The starting design is an antibody Fv that sits with its heavy-chain loops across the strands of the mitochondrial ATP synthase F1 delta subunit, reaching a neighbouring helix through CDR-H3. All structures and binding outcomes here are computed, not measured.

Target: MSLTFASPTEGFYRDAAVTQVDVSTTSGSFGILPSHVPTLQVIKPGVLTVYEGSTSTKYFVSSGAVTVNADSTVQILAEEAHPLDRFDVQAANKQLEEAQQELSGASSEADKASASIAVECAEALVKALH

Starting design: VH: QVQLQESGPGLVKPSETLSLTCTVSGFSVSNNIWHWVRQAPGKGLEWLGVIVGEEFKHYNTPFTSRLTISVDTSKNQFSLKLSSVTAADTAVYYCARQDWLGFDHWGQGTLVTVSS VL: EIVLTQSPDFQSVTPKEKVTITCRASQSVSRTLHWYQQKPDQSPKLLIVHASTSLSGIPSRFSGSGSGTDFTLTINSLEAEDAATYYCQQTFMLPYTFGQGTKLEIK

In silico complex, binder last:
């Protein structure tokens, strides 16, 4: 499987041969299957795991897309993505508390929507670090 | 905050190319899922196509030969070109962003009239 | 292509009544079916995602249900401001499709 995986600030894989990729999508968390039909899966905040033989690397992704082209090449473009081992559990818990406070204090529909997104992202991160 | 704004000519002559641009602020155009949707006067919503980043594109079946969606990362914009237009292409055209919460941001829409 | 068929096409309704709008898919879309509200001269507004999840800021009188091929949007105690056209949308597979719309008017 040929994988390209990047965020705006970092490229993690470029046309790389990998064994498997597992990702959280709006349809669930599961492995990406090869397909000759163009497909689009929408990423929700969660863990993405890249398998290369017997090793794996975990990333936290906040949002993004998985696309499978007709030639079965796979592209993962994330709005934010970072290796999971760069996160501190205590900092993640604090981030969740701050997002929850922001939601409880939001008064406008726009502020509530933004804060709800931040809470969902922070909850997913804390869960990933457990 | 993400904001989307459609722009382009409001009047296009038959057989010419309709060209629209969606200007994006708040997110990178190259790392998101972008759609074009249109609505003829008094009619329902019609999905035209999607672009993801710069390379993945998929167009609704009736438009595969006439529609091009592209990205300009230097201006943080994505664009629609629809060739060989007729009066049936008269519509309000919307750009939209998709995330895990659906099409969560829409432009205000721009009316394009196809007339001599 | 997945065809979404809404019912009814049009309904004239009295305030405070319960309104039910249905969307039937030509094949299963699992739960990846969304509901939009569109008022005259406005962009569509997302109400319900993934069949039943209400977005922040959406009045509690709006609810959604269903899975597979049959989906329902319910407005419990209609208000005058709910006069609009409602669309279902599937994002289960490309090409994405919308239902034809259901227009609600106030009597």
């Amino acid at each position: 499987m040929s994988l390209t995986f990047a965020s705006p600030t970092e490229g993690f894989y470029r046309d790389a041969a990998v064994t498997q990729v597992d990702v959280s999508t709006t349809s669930g968390s599961f492995g990406i299957l090869p397909s000759h039909v163009p497909t689009l899966q929408v990423i929700k905040p969660g863990v993405l795991t890249v398998y290369e033989g017997s090793t794996s690397t975990k990333y936290f992704v906040s949002s993004g897309a998985v696309t499978v082209n007709a030639d079965s090449t796979v592209q993962i473009l994330a709005e934010e993505a970072h290796p999971l081992d760069r996160f501190d559990v205590q900092a993640a818990n604090k981030q969740l508390e701050e997002a929850q406070q922001e939601l409880s204090g939001a008064s406008s529909e726009a502020d509530k929507a933004s804060a709800s997104i931040a809470v969902e992202c922070a909850e997913a991160l804390v869960k990933a670090l457990h | 905050q993400v904001q989307l704004q459609e722009s382009g000519p409001g009047l296009v002559k038959p057989s010419e190319t309709l060209s629209l641009t969606c200007t994006v602020s708040g997110f990178s155009v190259s790392n998101n899922i972008w759609h074009w949707v249109r609505q003829a006067p008094g009619k329902g919503l019609e999905w035209l196509g999607v672009i993801v980043g710069e390379e993945f594109k998929h167009y609704n079946t009736p438009f595969t030969s006439r529609l091009t969606i592209s990205v300009d990362t230097s201006k943080n914009q994505f664009s629609l070109k629809l060739s060989s237009v007729t009066a049936a292409d008269t519509a309000v055209y919307y750009c939209a962003r998709q995330d895990w919460l659906g099409f969560d941001h829409w432009g205000q829409g721009t009316l394009v009239t196809v007339s001599s | 292509e997945i065809v979404l068929t809404q019912s009814p096409d049009f309904q004239s309704v009295t305030p405070k009544e319960k309104v039910t709008i249905t969307c039937r898919a030509s094949q299963s879309v699992s739960r990846t079916l969304h509901w939009y509200q569109q008022k005259p001269d406005q962009s569509p507004k997302l109400l319900i995602v993934h069949a039943s999840t209400s977005l922040s800021g959406i009045p509690s009188r709006f609810s959604g249900s269903g899975s597979g091929t049959d989906f329902t949007l319910t407005i419990n105690s209609l208000e005058a401001e709910d006069a609009a056209t409602y669309y279902c949308q599937q994002t289960f597979m490309l090409p994405y499709t919308f239902g034809q719309g259901t227009k609600l008017e106030i009597k």

Binder residues carry H: or L: for the heavy or light chain, target residues have no prefix, and numbering is sequential along each chain. H:Ile33, H:Val52 and H:Phe56 cover a largely nonpolar patch around Leu40, while H:Trp100 lies between the target's loops and helix. Each variant is made from the best design so far, and its substitutions are dropped unless stated otherwise.

H:Phe56Asn/H:Trp100Tyr changes two aromatics. H:Phe56 rests on Pro38, Thr39 and Thr67, while H:Trp100 touches Lys44, Pro45, Ser63 and Ile117 and hydrogen-bonds to Glu120. The variant shows a large loss in predicted affinity. It has no reliable placement, perhaps because both replacements offer less nonpolar surface.

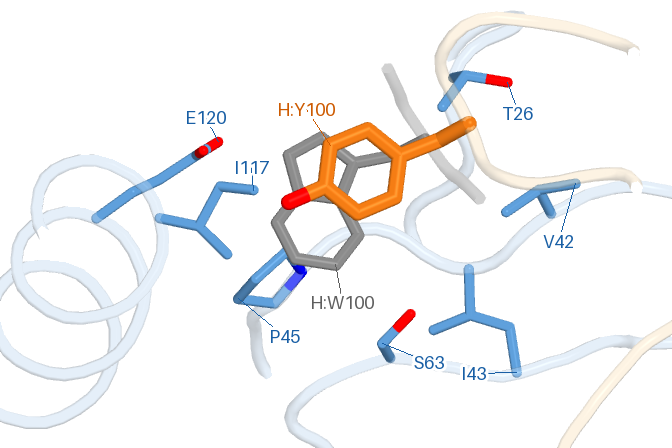
H:Trp100Tyr near Pro45, Ile117 and Glu120, with the old side chain gray, the new one orange and target residues blue. Each close-up shows one of several predicted models, with close polar atoms joined by dashes; the text follows the consensus of the predictions, so the two can differ.

H:Val50Met/H:Val52Leu enlarges two CDR-H2 valines, the first grazing Leu40 and the second seated on Leu40 and Thr67. By the model's reckoning, this is a far weaker binder than the starting design. H:Met50 remains marginal and H:Leu52 shifts to Ala65 and Leu77, while H:Ile33 loses Leu40 and H:Phe56 loses Pro38 and Thr39. The added bulk seems to displace its neighbours.

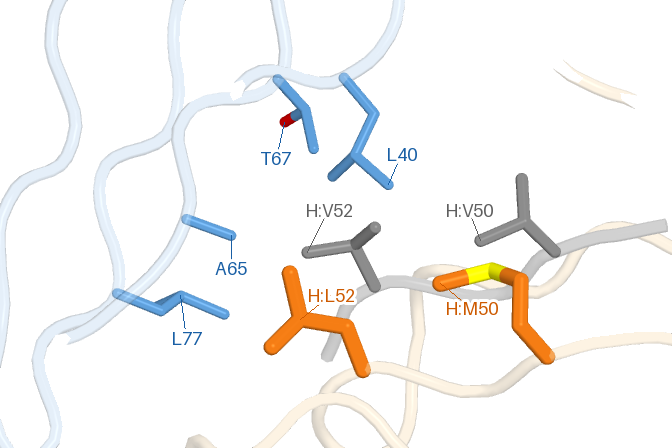
H:Val50Met/H:Val52Leu beside Leu40, Ala65, Thr67 and Leu77.

In H:Ile33Glu/L:Ser56His, the original isoleucine lies against Leu40, Val42 and Ala65, and the serine skims the helix at Lys112, Ala113 and Ser116. Predicted target engagement is sharply reduced. No dependable pose emerges; burying a carboxylate on a nonpolar patch is a plausible cause, though the histidine may contribute.

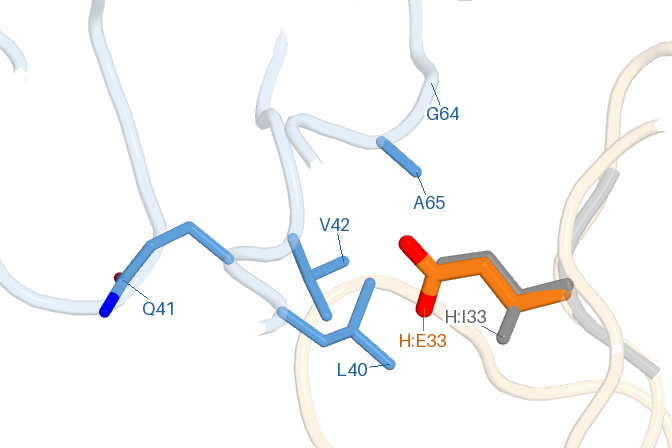
H:Ile33Glu, overlaid on the earlier pose, near Leu40, Val42 and Ala65.

H:Val52Tyr/H:Arg97Gly replaces the valine on Leu40 and Thr67 and a CDR-H3 arginine that brushes Ser63. Relative to the best design so far, it is expected to bind much worse. The model cannot place it confidently. Tyrosine may crowd the valine's site, and glycine may loosen the loop.

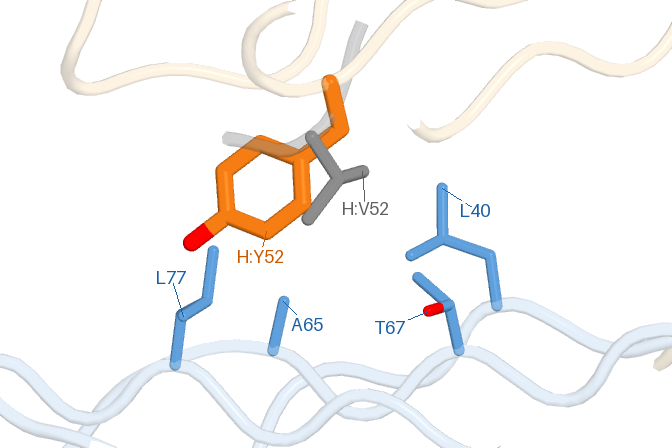
H:Val52Tyr among Leu40, Ala65, Thr67 and Leu77.

H:Phe56Asn/L:His50Tyr alters the phenylalanine on Pro38, Thr39 and Thr67 together with the CDR-L2 histidine on Thr26. Computed affinity falls steeply, and the pose is uncertain. Both variants containing H:Asn56 fare badly, suggesting that a small amide cannot replace the ring, although neither isolates it.

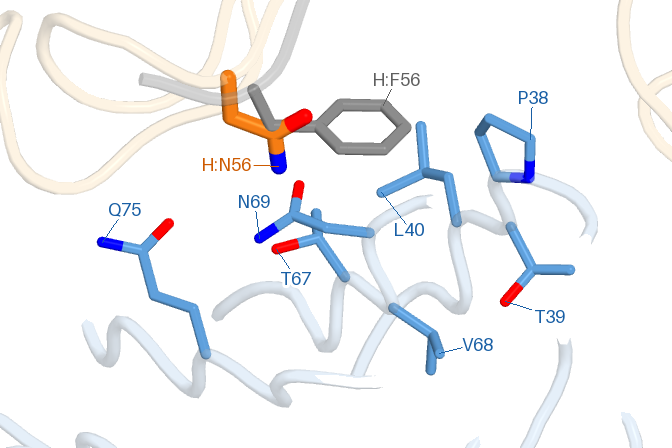
H:Phe56Asn, overlaid on the earlier pose, near Pro38, Thr39 and Thr67.

H:Ile33Leu/L:Tyr96His changes the isoleucine on Leu40, Val42 and Ala65 and a CDR-L3 tyrosine at the fringe of Leu40 and Val42. The model rates it a far weaker binder than the starting design and finds no convincing pose. The patch may need isoleucine's particular branching, or the tyrosine may support the surrounding loops.

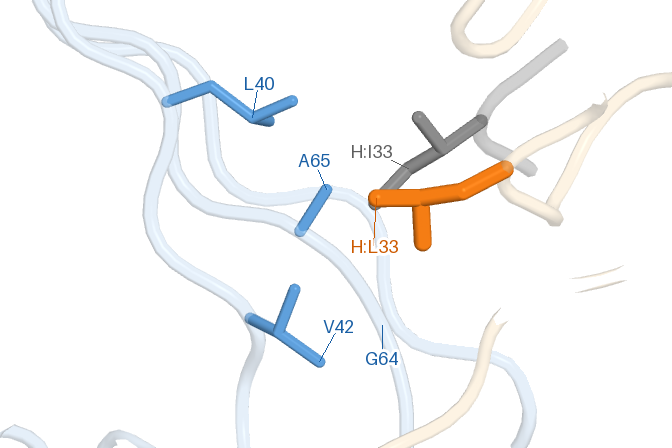
H:Ile33Leu against Leu40, Val42, Gly64 and Ala65.

H:Asn32Phe/H:Trp100Gly adds a ring where asparagine lightly meets Glu79 and removes the indole spanning Pro45, Ile117 and Glu120. Modelled engagement drops greatly. No trustworthy contacts can be read, but glycine presumably leaves the tryptophan's site empty.

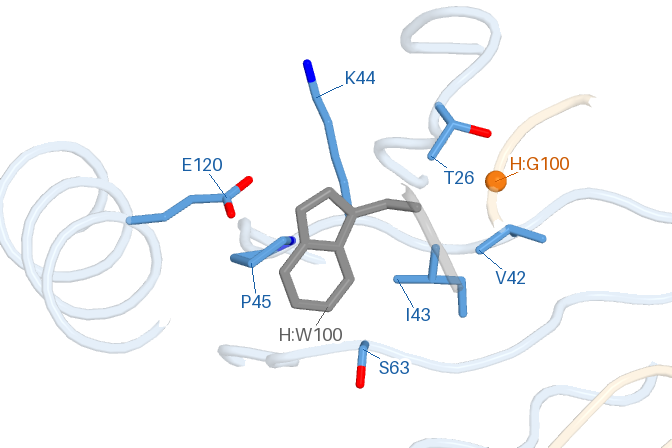
H:Trp100Gly near Lys44, Pro45, Ser63 and Glu120.

H:Leu101His/L:Ser56Leu changes two residues facing the helix: the leucine touches Ile117, and the serine just reaches Lys112, Ala113 and Ser116. The variant is predicted to bind better and becomes the best design so far. H:His101 packs against Glu120 and hydrogen-bonds to it, while L:Leu56 settles on Lys112, plausibly along its aliphatic stem. Either substitution, or both, could supply the gain.

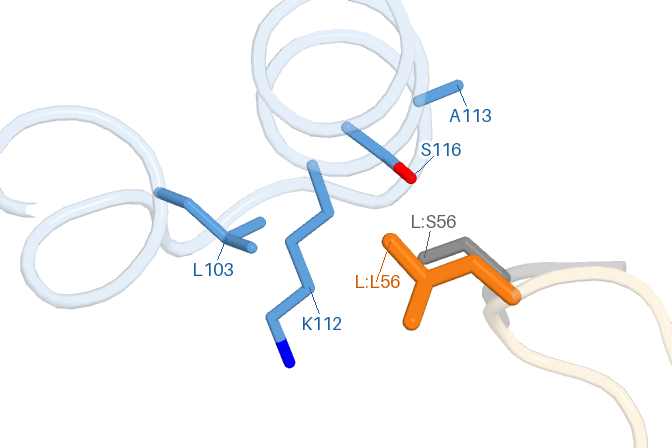
L:Ser56Leu beside Leu103, Lys112, Ala113 and Ser116.

H:His58Pro/L:Leu94Tyr alters peripheral residues of CDR-H2 and CDR-L3; both graze Pro38, and the leucine also grazes Leu40. The result is a large loss in predicted affinity, without a reliable pose. Such faint contacts do not explain it, though proline could distort the backbone.

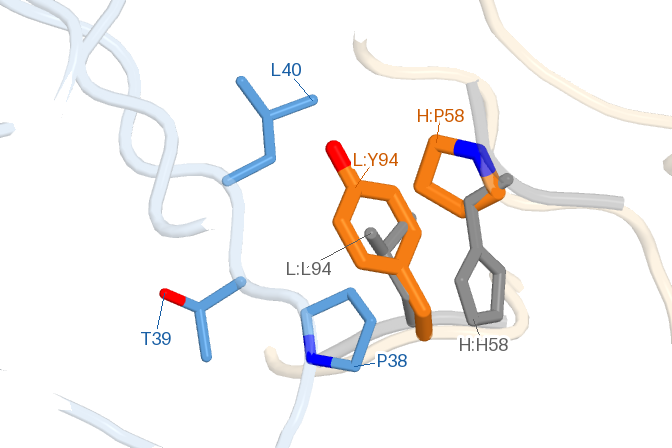
H:His58Pro/L:Leu94Tyr, overlaid on the earlier pose, near Pro38, Thr39 and Leu40.

H:Asn31Trp/L:Leu56Phe replaces a CDR-H1 asparagine, which touches Pro8 and hydrogen-bonds to the Ala78 backbone, and the leucine on Lys112. By the model's reckoning, this is a stronger binder than the best design so far, and both substitutions are carried forward. H:Trp31 gives up the hydrogen bond but covers Ala6, Ser7, Pro8 and Leu77, while L:Phe56 reaches Leu103, Lys112 and Ser116. Broader packing at the edges of the interface probably helps, though the two contributions cannot be separated.

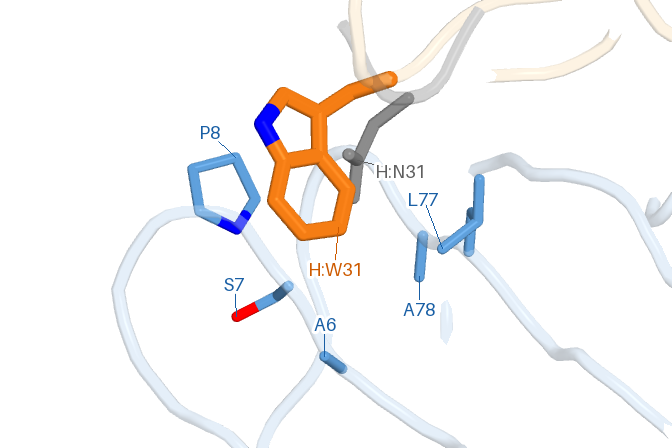
H:Asn31Trp beside Ala6, Ser7, Pro8, Leu77 and Ala78.

H:Trp100Thr/L:Phe56Ser exchanges that new phenylalanine and the tryptophan, whose contacts now include Cys121. Predicted engagement is greatly reduced. H:Thr100 meets only Thr26, and L:Ser56 makes no lasting contact. L:Leu94 gains Thr39, but H:Ile33 loses Val42, and the hydrogen bonds from H:Asn32 to Glu79 and H:His101 to Glu120 disappear. Without the two rings, the binder apparently slips.

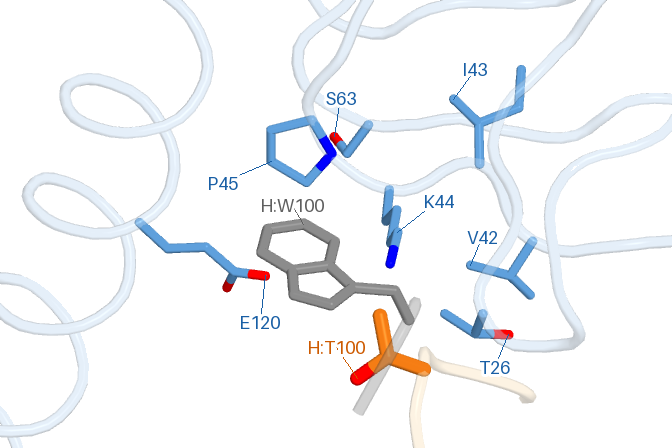
H:Trp100Thr near Thr26, Lys44, Pro45 and Glu120.

H:Phe56Arg/H:Gln98Met changes the phenylalanine, now on Pro38 and Thr67, and the CDR-H3 glutamine on Val42. Relative to the best design so far, it is expected to bind much worse. Its placement is unresolved. A flexible, charged arginine may suit the ring's site poorly, while methionine's part is unknown.

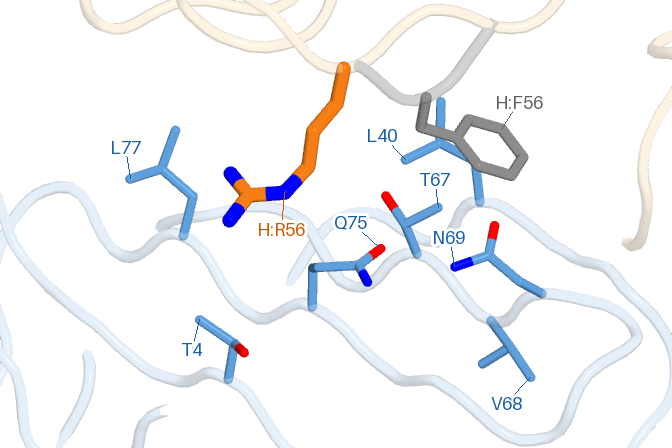
H:Phe56Arg near Leu40, Thr67, Asn69 and Gln75.

H:Phe56Leu/L:Leu94Gly replaces the same phenylalanine and the leucine bordering Leu40. Computed affinity is far lower. H:Leu56 moves to Gln75 and Leu77, and L:Gly94 has no stable contact. H:Ile33 loses Leu40, H:Val52 loses Thr67, and H:Asn32 loses its bond to Glu79. Hydrophobicity alone may not replace the flat ring, although the glycine could also be responsible.

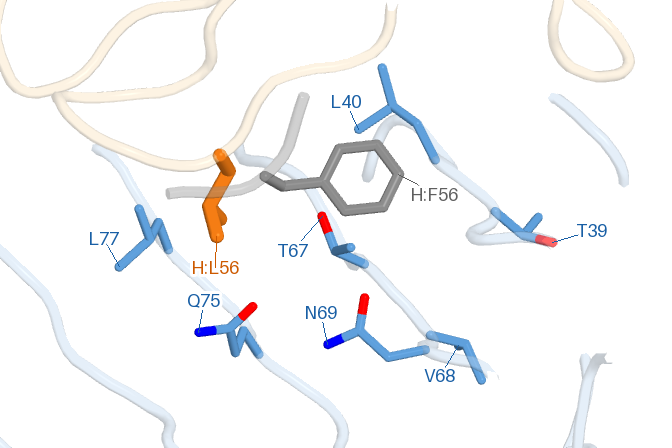
H:Phe56Leu near Thr67, Gln75 and Leu77.

H:Trp100Glu/L:His50Asn substitutes the tryptophan bonded to Glu120 and the histidine on Thr26. The model judges it a far weaker binder than the best design so far. H:Glu100 keeps only the packing against Lys44 and lies close to Glu120, while L:Asn50 finds no consistent partner. Lost packing and repulsion between the carboxylates are likely causes.

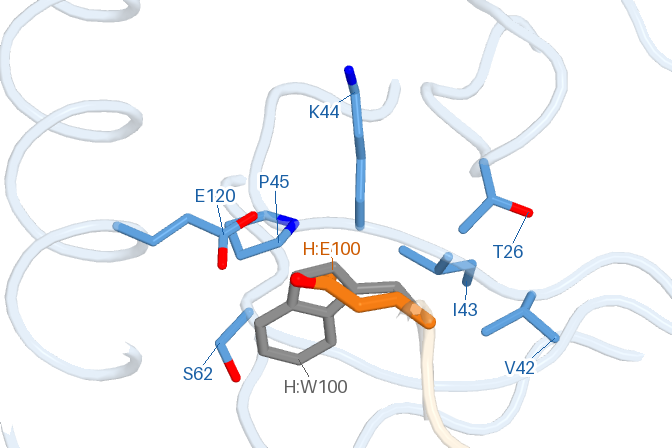
H:Trp100Glu near Lys44, Pro45 and Glu120.

The best design overall is H:Asn31Trp/H:Leu101His/L:Ser56Phe, which is predicted to bind better than the start. Its confidently modelled interface also engages Glu79 through packing by H:Phe27, a hydrogen bond from H:Asn32 and a salt bridge from H:Arg97.

Final design: VH: QVQLQESGPGLVKPSETLSLTCTVSGFSVSWNIWHWVRQAPGKGLEWLGVIVGEEFKHYNTPFTSRLTISVDTSKNQFSLKLSSVTAADTAVYYCARQDWHGFDHWGQGTLVTVSS VL: EIVLTQSPDFQSVTPKEKVTITCRASQSVSRTLHWYQQKPDQSPKLLIVHASTSLFGIPSRFSGSGSGTDFTLTINSLEAEDAATYYCQQTFMLPYTFGQGTKLEIK

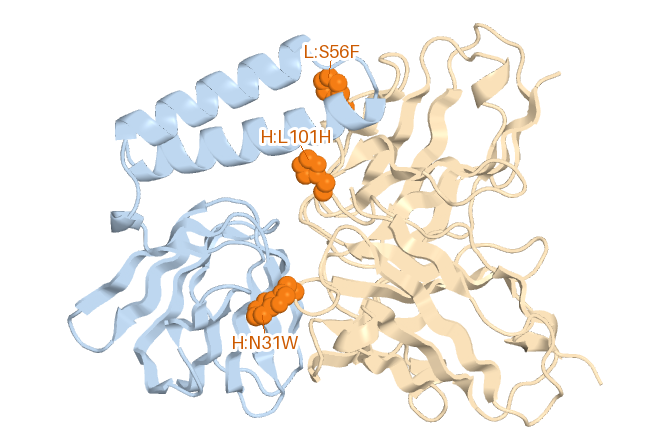
The final complex, with the target pale blue, the binder pale orange and the side chains of H:Asn31Trp/H:Leu101His/L:Ser56Phe as orange spheres.

For this target, the predictions favor compact, branched nonpolar residues at H:33 and H:52 over the Leu40 patch, phenylalanine at H:56 against Pro38 and Thr67, and tryptophan at H:100, which combines broad packing with a hydrogen bond to Glu120. At the edges they favor aromatics at H:31 and L:56, along with polar partners for the target's glutamates, such as H:His101 for Glu120 and H:Asn32 and H:Arg97 for Glu79. They disfavor shrinking H:Trp100, removing the H:Phe56 ring, enlarging H:Val52, putting charge on the nonpolar patch or an acid beside Glu120, and introducing glycine or proline into the binding loops. Because every substitution comes paired with another, each of these preferences remains an inference.